# Side-chain replacements in a minibinder against an archaeal pilus assembly protein

The target is a pilus assembly protein from Archaea.

Target sequence: MYADTDFFLALLKKNDWLKRNAERIYKNYKNEMWTSGLTLNELILISYREGNDPIEIVEKASRLIEIREPIIGTEGYLSACYLMKKYDMTPFDALHAVYCGKDAIISSDKKYDEIGLKRIKLEEK

Starting binder sequence: NISMKEEAKEMFKDFKKYLKSKKAPKELEKFVDDYEKELDKIDDEEEAKQLAGLFLREIPQAAQEYQ

The two are predicted to dock like this:
Amino acid sequence: MYADTDFFLALLKKNDWLKRNAERIYKNYKNEMWTSGLTLNELILISYREGNDPIEIVEKASRLIEIREPIIGTEGYLSACYLMKKYDMTPFDALHAVYCGKDAIISSDKKYDEIGLKRIKLEEK
Amino acid sequence: NISMKEEAKEMFKDFKKYLKSKKAPKELEKFVDDYEKELDKIDDEEEAKQLAGLFLREIPQAAQEYQ
Repeated sequence: MYADTDFFLALLKKNDWLKRNAERIYKNYKNEMWTSGLTLNELILISYREGNDPIEIVEKASRLIEIREPIIGTEGYLSACYLMKKYDMTPFDALHAVYCGKDAIISSDKKYDEIGLKRIKLEEK
Repeated sequence: NISMKEEAKEMFKDFKKYLKSKKAPKELEKFVDDYEKELDKIDDEEEAKQLAGLFLREIPQAAQEYQ
């Protein structure tokens, strides 16, 4: 199962409203979870914007969930562009969908349902 | 106003044109051909939309496999 950045934010932030749901999903599925370096890149960007320590965030994220680095190639980036234009997805959400591939995604973003991803709904108890 | 099936057909055609322009492996063009064949069997707008979404998520892995 692929975890997007919203799942990591729910686990790592003190006051995230999804934190209980994220902890439940993590407890149940942690040995079946993975994410990509795209999630680390997004967490680094968020830490920069918020003035947080990116070293600490990356170290924590890497200890929580397996990081895989699949190569998506130009075809992957082109696919993400089609997802952005045709499905009105943000760049990071489109890239998460491409990295996720055939797997289920753990996310609160309902947009993934529109492209036929099997979603473990972070927003549901 | 074009249907989801027509949009998907155009996307597969354009993606295949791209693959030909970079001289991609024939197996990857066949991957697109198989999706075109599946689309022809679909009349439902939501099914067509989901097939196109599936293609966009699978083609990157197929491209890596056929390198």

All structures here are computed, and every effect on binding is a judgment drawn from a predicted interface, not a measurement.

## 1. Y18V/E58Q

The Y18V/E58Q mutant is predicted to destabilize the complex. In the starting design, binder Tyr18 in helix 1 rests against target Leu78, and Glu58 in helix 3 against target Lys102. Valine shortens the first side chain and glutamine neutralizes the second, so either nonpolar contact or charge attraction could suffer. The mutant has no reliable pose to distinguish these possibilities, and the starting design remains the incumbent.

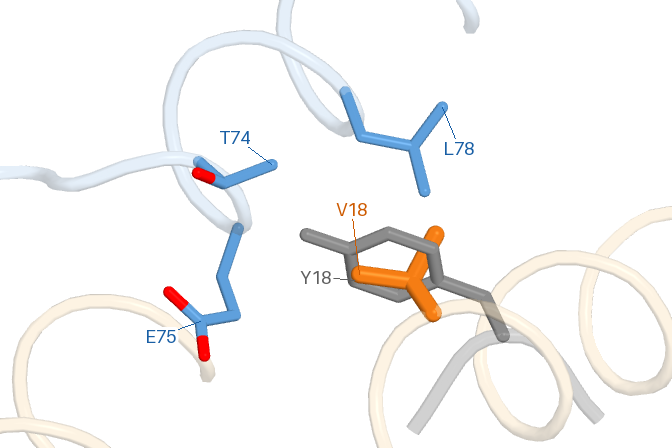
Y18V near target Thr74, Glu75 and Leu78, with the old side chain gray, the new one orange and target residues blue. Only one of the repeated predictions is pictured each time, with dashes for its possible hydrogen bonds; the discussion ignores those that don't recur across predictions.

## 2. M11E

M11E is expected to reduce affinity sharply. Binder Met11, in helix 1, lies against the ring of target Tyr82. The mutant cannot be placed with confidence, but a plausible explanation is that a carboxylate pays heavily for shedding water at a site suited to a nonpolar side chain. Met11 stays.

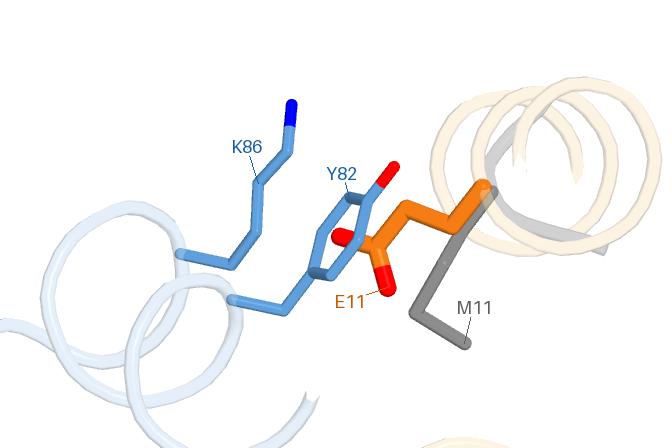
M11E laid onto the earlier design's pose, beside target Tyr82 and Lys86.

## 3. K49R/Q50K

Predicted affinity increases with K49R/Q50K, which becomes the incumbent. Both positions are in helix 3. Like the lysine before it, binder Arg49 contacts target Tyr87 and forms a salt bridge with target Glu114, but it adds a hydrogen bond to the backbone of target Lys86. Lys50 meets target Gly116 much as glutamine did. Arginine's greater hydrogen-bonding capacity may help, although neither replacement is tested alone.

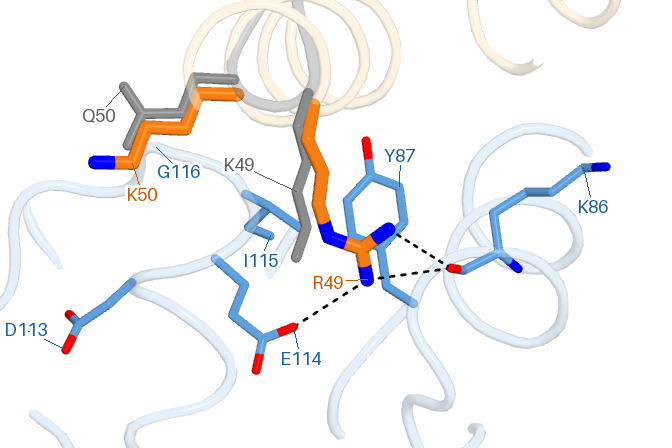
K49R/Q50K with target Lys86, Tyr87 and the stretch from Asp113 to Gly116.

## 4. M4Q

M4Q is predicted to boost binding and is carried forward. In helix 1, binder Met4 has no stable contact with the target, and Gln4 only grazes target Tyr87, so the benefit is probably indirect. Binder Glu7 gains a salt bridge to target Lys86, which Met11 now also touches. Meanwhile, binder Arg49 trades its salt bridge and earlier hydrogen bonds for a hydrogen bond to the backbone of target Glu114.

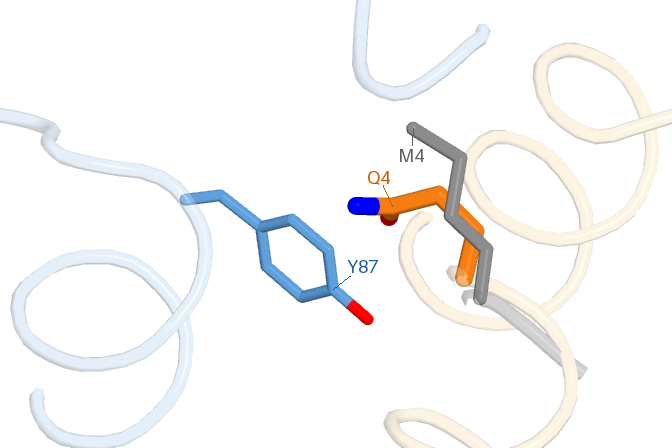
M4Q beside target Tyr87.

## 5. E10Q

The E10Q mutant is far less likely to bind, by the model. In the incumbent, Glu10 of helix 1 forms a salt bridge with target Lys86. Glutamine is similar in size but uncharged, and makes no lasting contact. Binder Arg49 regains its salt bridge to target Glu114 amid other rearrangements, evidently without compensating. The comparison suggests that negative charge matters here, and Glu10 is retained.

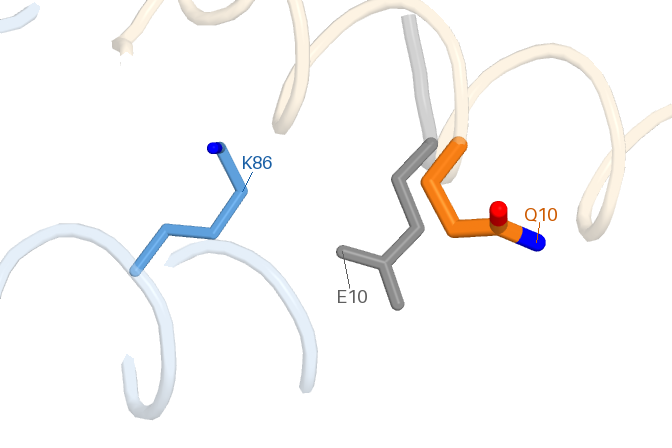
E10Q beside target Lys86.

## 6. Q61I

Q61I is predicted to stabilize the complex, giving a new incumbent. Binder Gln61, in helix 3, has no persistent target contact, whereas isoleucine lightly touches Gly101 and Lys102 in a target loop. Its hydrocarbon side chain may suit the nonpolar stem of that lysine. Shifts elsewhere could also contribute: binder Tyr18 gains a hydrogen bond to target Glu75, and binder Pro60 exchanges contact with target Ile72 for contact with Glu75.

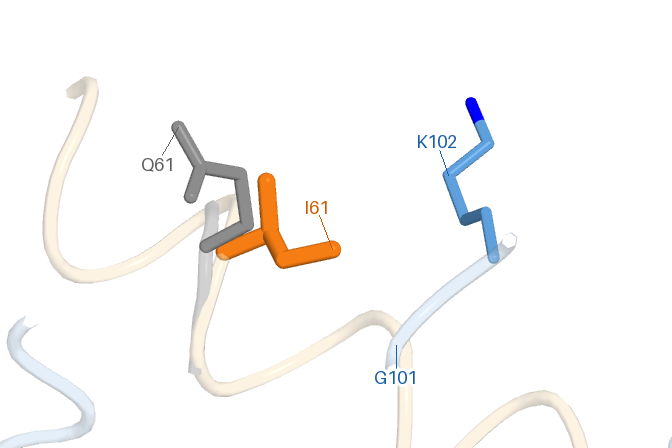
Q61I beside target Gly101 and Lys102.

## 7. R49Y/E58I

Predicted affinity decreases steeply with R49Y/E58I, and neither replacement is kept. In the incumbent, Arg49 lies against target Tyr87 and Glu114, and Glu58 against target Lys102. The mutant thus removes two helix 3 charges that each face an opposite charge. Lost electrostatic attraction is a reasonable inference, but no dependable pose emerges and the two effects cannot be separated.

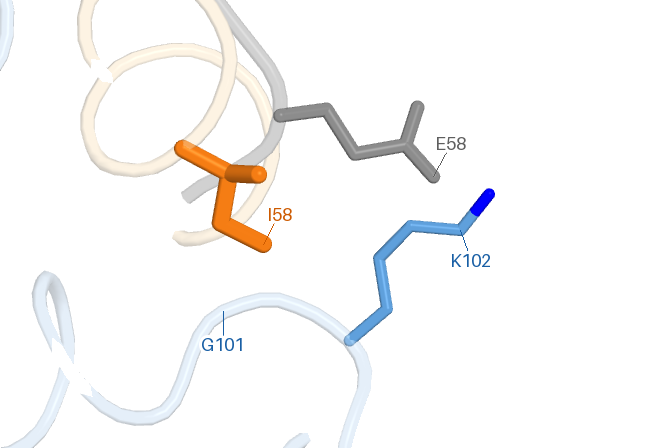
E58I laid onto the earlier design's pose, beside target Gly101 and Lys102.

## 8. P60K

P60K is predicted to diminish binding greatly. Binder Pro60, in helix 3, sits against target Glu75 and Gly76. Because glycine has no side chain, a compact residue can approach the target helix closely here. A long, charged lysine may not fit, despite the nearby glutamate, though the mutant's uncertain placement leaves this unconfirmed. Proline stays.

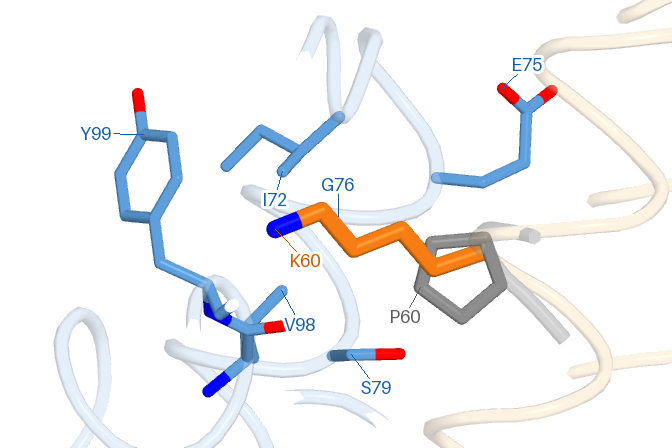
P60K laid onto the earlier design's pose, among target Ile72, Glu75, Gly76, Ser79, Val98 and Tyr99.

## 9. I61S/Q67R

I61S/Q67R is expected to reduce affinity substantially, leaving the incumbent in place. Binder Ser61 loses isoleucine's light contact with target Gly101 and Lys102. At the binder's C-terminus, Arg67 forms a salt bridge with target Glu75, where glutamine had no regular partner. However, binder Tyr18 and Pro60 both lose contact with Glu75. Either replacement could be responsible, and a new salt bridge clearly does not guarantee a better prediction.

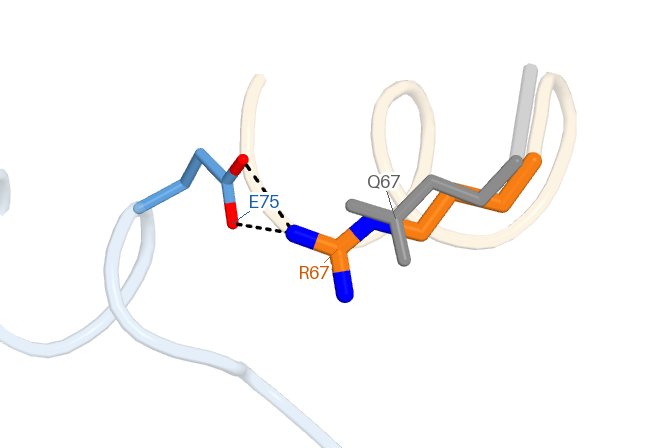
Q67R beside target Glu75.

## 10. L56V

L56V is predicted to destabilize the complex severely. Binder Leu56, in helix 3, nestles among target Ser79, Tyr82, Leu83 and Tyr87, with a backbone hydrogen bond to Ser79. The mutant has no trustworthy pose. Valine is also hydrophobic, but it is shorter and branches closer to the backbone, so it probably underfills the site and supports the helix less well. Leucine is retained.

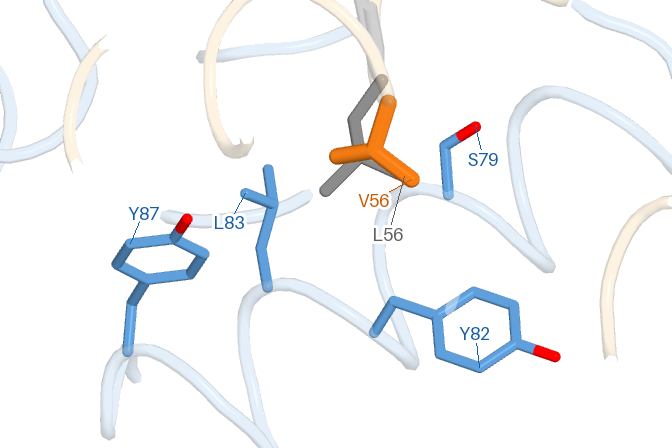
L56V among target Ser79, Tyr82, Leu83 and Tyr87.

## 11. G53A

The G53A mutant is less likely to bind, by the model, and is set aside. Binder Gly53, in helix 3, only brushes target Ile115. Alanine contacts both Ile115 and Tyr87 and makes a backbone hydrogen bond to the latter. Yet binder Glu10 loses its salt bridge to target Lys86, and Tyr18 parts from target Glu75. The added methyl group may act as a wedge, gaining local contact at the expense of helix 1.

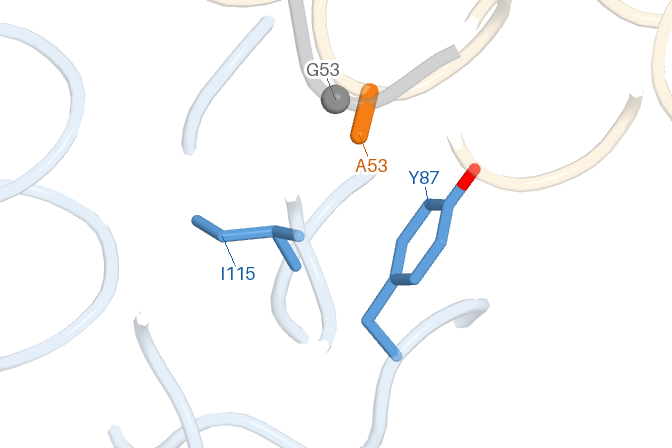
G53A beside target Tyr87 and Ile115.

## 12. M11I/L54Q

M11I/L54Q is expected to enhance affinity, and both replacements enter the incumbent. Binder Met11 touches target Tyr82 and Lys86, whereas Ile11 lies against Lys86 and Tyr87. In helix 3, Gln54 skims target Ile115 just as leucine did. Binder Ile61 settles against target Gly101, while Tyr18 loses its hydrogen bond to target Glu75 and Leu56 its contact with Tyr87. Isoleucine may fit its site better, but the gain cannot be assigned to one replacement.

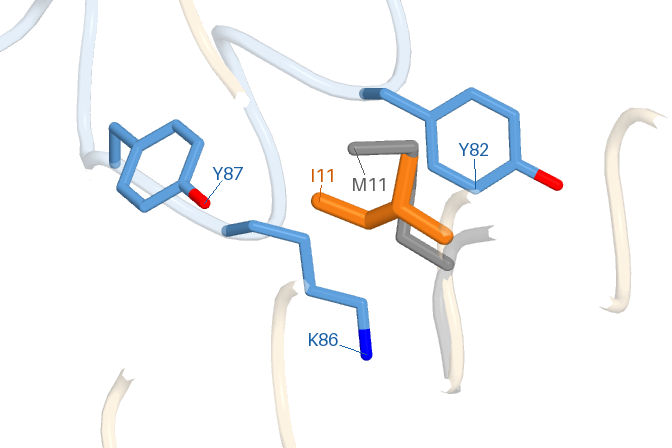
M11I beside target Tyr82, Lys86 and Tyr87.

## 13. Q4E/Q54M

Predicted affinity is essentially unchanged by Q4E/Q54M, so the incumbent stands. Before and after, binder residue 4 makes only glancing contact with target Tyr87, as does residue 54 with target Ile115. Both positions appear peripheral enough to tolerate different chemistry, although opposing effects could be canceling.

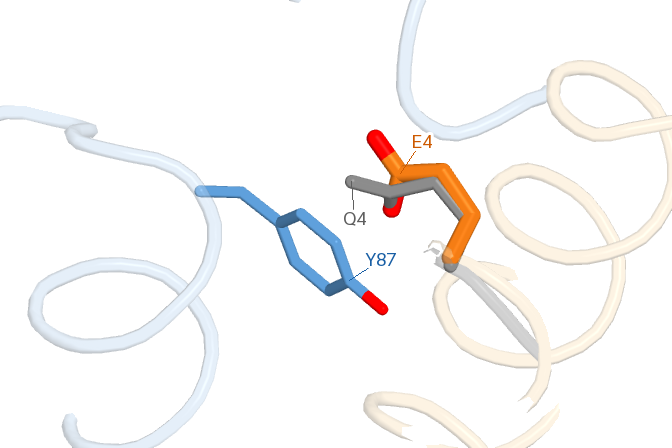
Q4E beside target Tyr87.

## 14. I11F/R49K

I11F/R49K is predicted to diminish binding markedly and is not adopted. The bulkier binder Phe11 touches target Tyr82 and Tyr87 but loses isoleucine's contact with Lys86. Binder Lys49 forms a salt bridge with target Glu114 in place of arginine's hydrogen bond to that residue's backbone. Either change may be costly. The hydrogen bond from binder Tyr18 to target Glu75 returns, suggesting that it is a poor guide to the outcome.

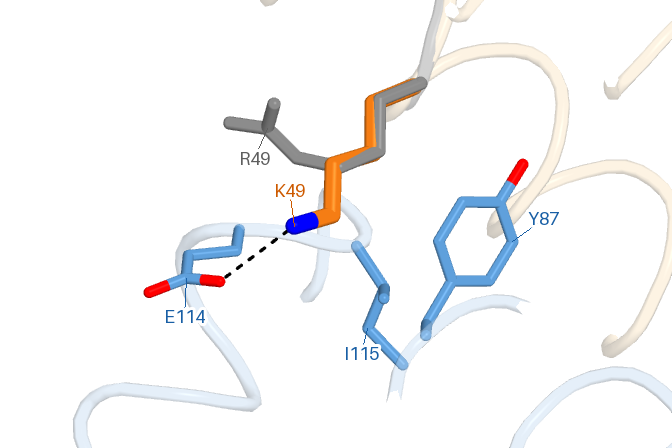
R49K beside target Tyr87, Glu114 and Ile115.

## 15. I11L/R49D

With I11L/R49D, predicted affinity decreases greatly, and the incumbent is unchanged. Binder Leu11 meets target Tyr82 instead of Lys86 and Tyr87. Binder Asp49 forms a salt bridge with Lys86 but brings negative charge close to target Glu114, while binder Glu10 loses its own bridge to Lys86. Repulsion and competition for the lysine are plausible causes, though the leucine may contribute too.

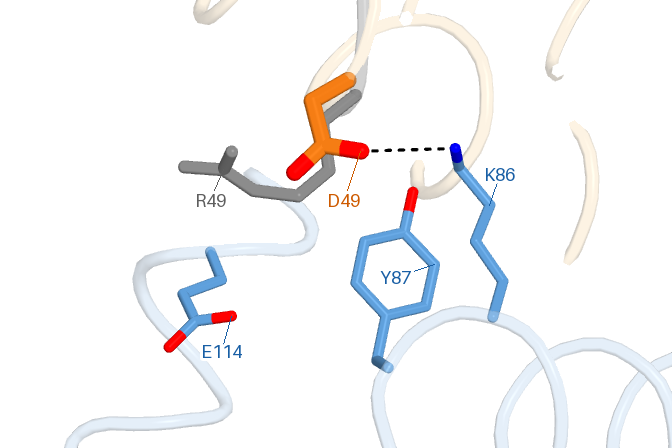
R49D beside target Lys86, Tyr87 and Glu114.

## 16. K50W/Q64L

The K50W/Q64L mutant is much less likely to bind, by the model, and is discarded. Binder Trp50 keeps lysine's contact with target Gly116, reaches Ile115 and hydrogen-bonds to the backbone of Glu114. Near the end of helix 3, however, Leu64 only grazes target Ile71, which glutamine contacted more fully. Binder Phe15 and Pro60 lose target Glu75, and Ala52 loses target Tyr87. The binder may be reseated less favorably, but the contacts do not reveal which replacement is responsible.

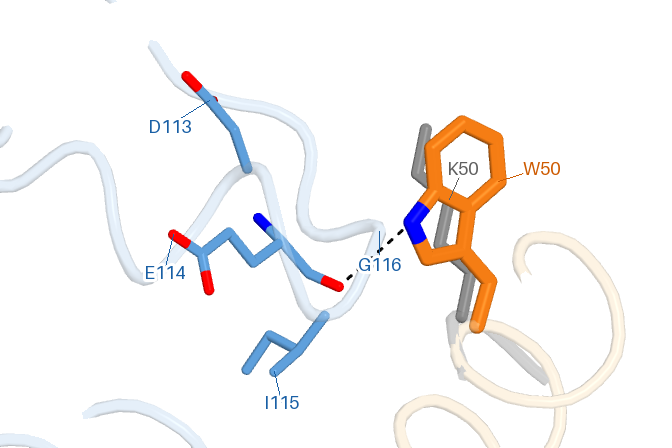
K50W beside target Asp113, Glu114, Ile115 and Gly116.

## What the predictions favor

The best design is mutant 12, which carries M4Q/M11I/K49R/Q50K/L54Q/Q61I. It has a confidently modeled interface and is predicted to bind far better than the starting design.

Final binder sequence: NISQKEEAKEIFKDFKKYLKSKKAPKELEKFVDDYEKELDKIDDEEEARKLAGQFLREIPIAAQEYQ

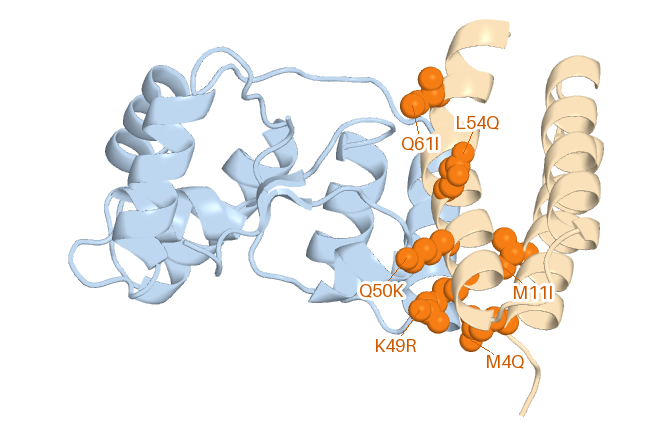
The final complex, with the target pale blue, the binder pale orange and side chains that differ from the start shown as orange spheres.

The predictions favor nonpolar side chains of the right shape along the target helix running from Glu75 to Tyr87. Binder Leu56 sits against Ser79, Tyr82 and Leu83, Phe15 and Tyr18 cover Leu78, and Ile11 meets Lys86 and Tyr87. Close approaches appear to need compact residues, namely glycine at binder position 53 and proline at 60.

Around this core, the favored design offers Glu7 and Glu10 to target Lys86, Arg49 to target Tyr87 and Glu114, and Glu58 and Ile61 to target Lys102. Binder Arg57 contacts target Ala97, Gly101 and Leu117 throughout the start-to-final comparison and hydrogen-bonds to the target backbone, but it is never varied, so its importance is inferred from structure alone.

Single replacements argue against an acid at binder position 11, neutralizing Glu10, shortening Leu56, enlarging Gly53 or putting lysine at 60. Paired replacements suggest, less firmly, keeping Ile11, Arg49, Lys50, Glu58 and Gln64. Above all, the predictions discourage gaining a local contact at the cost of established ones elsewhere.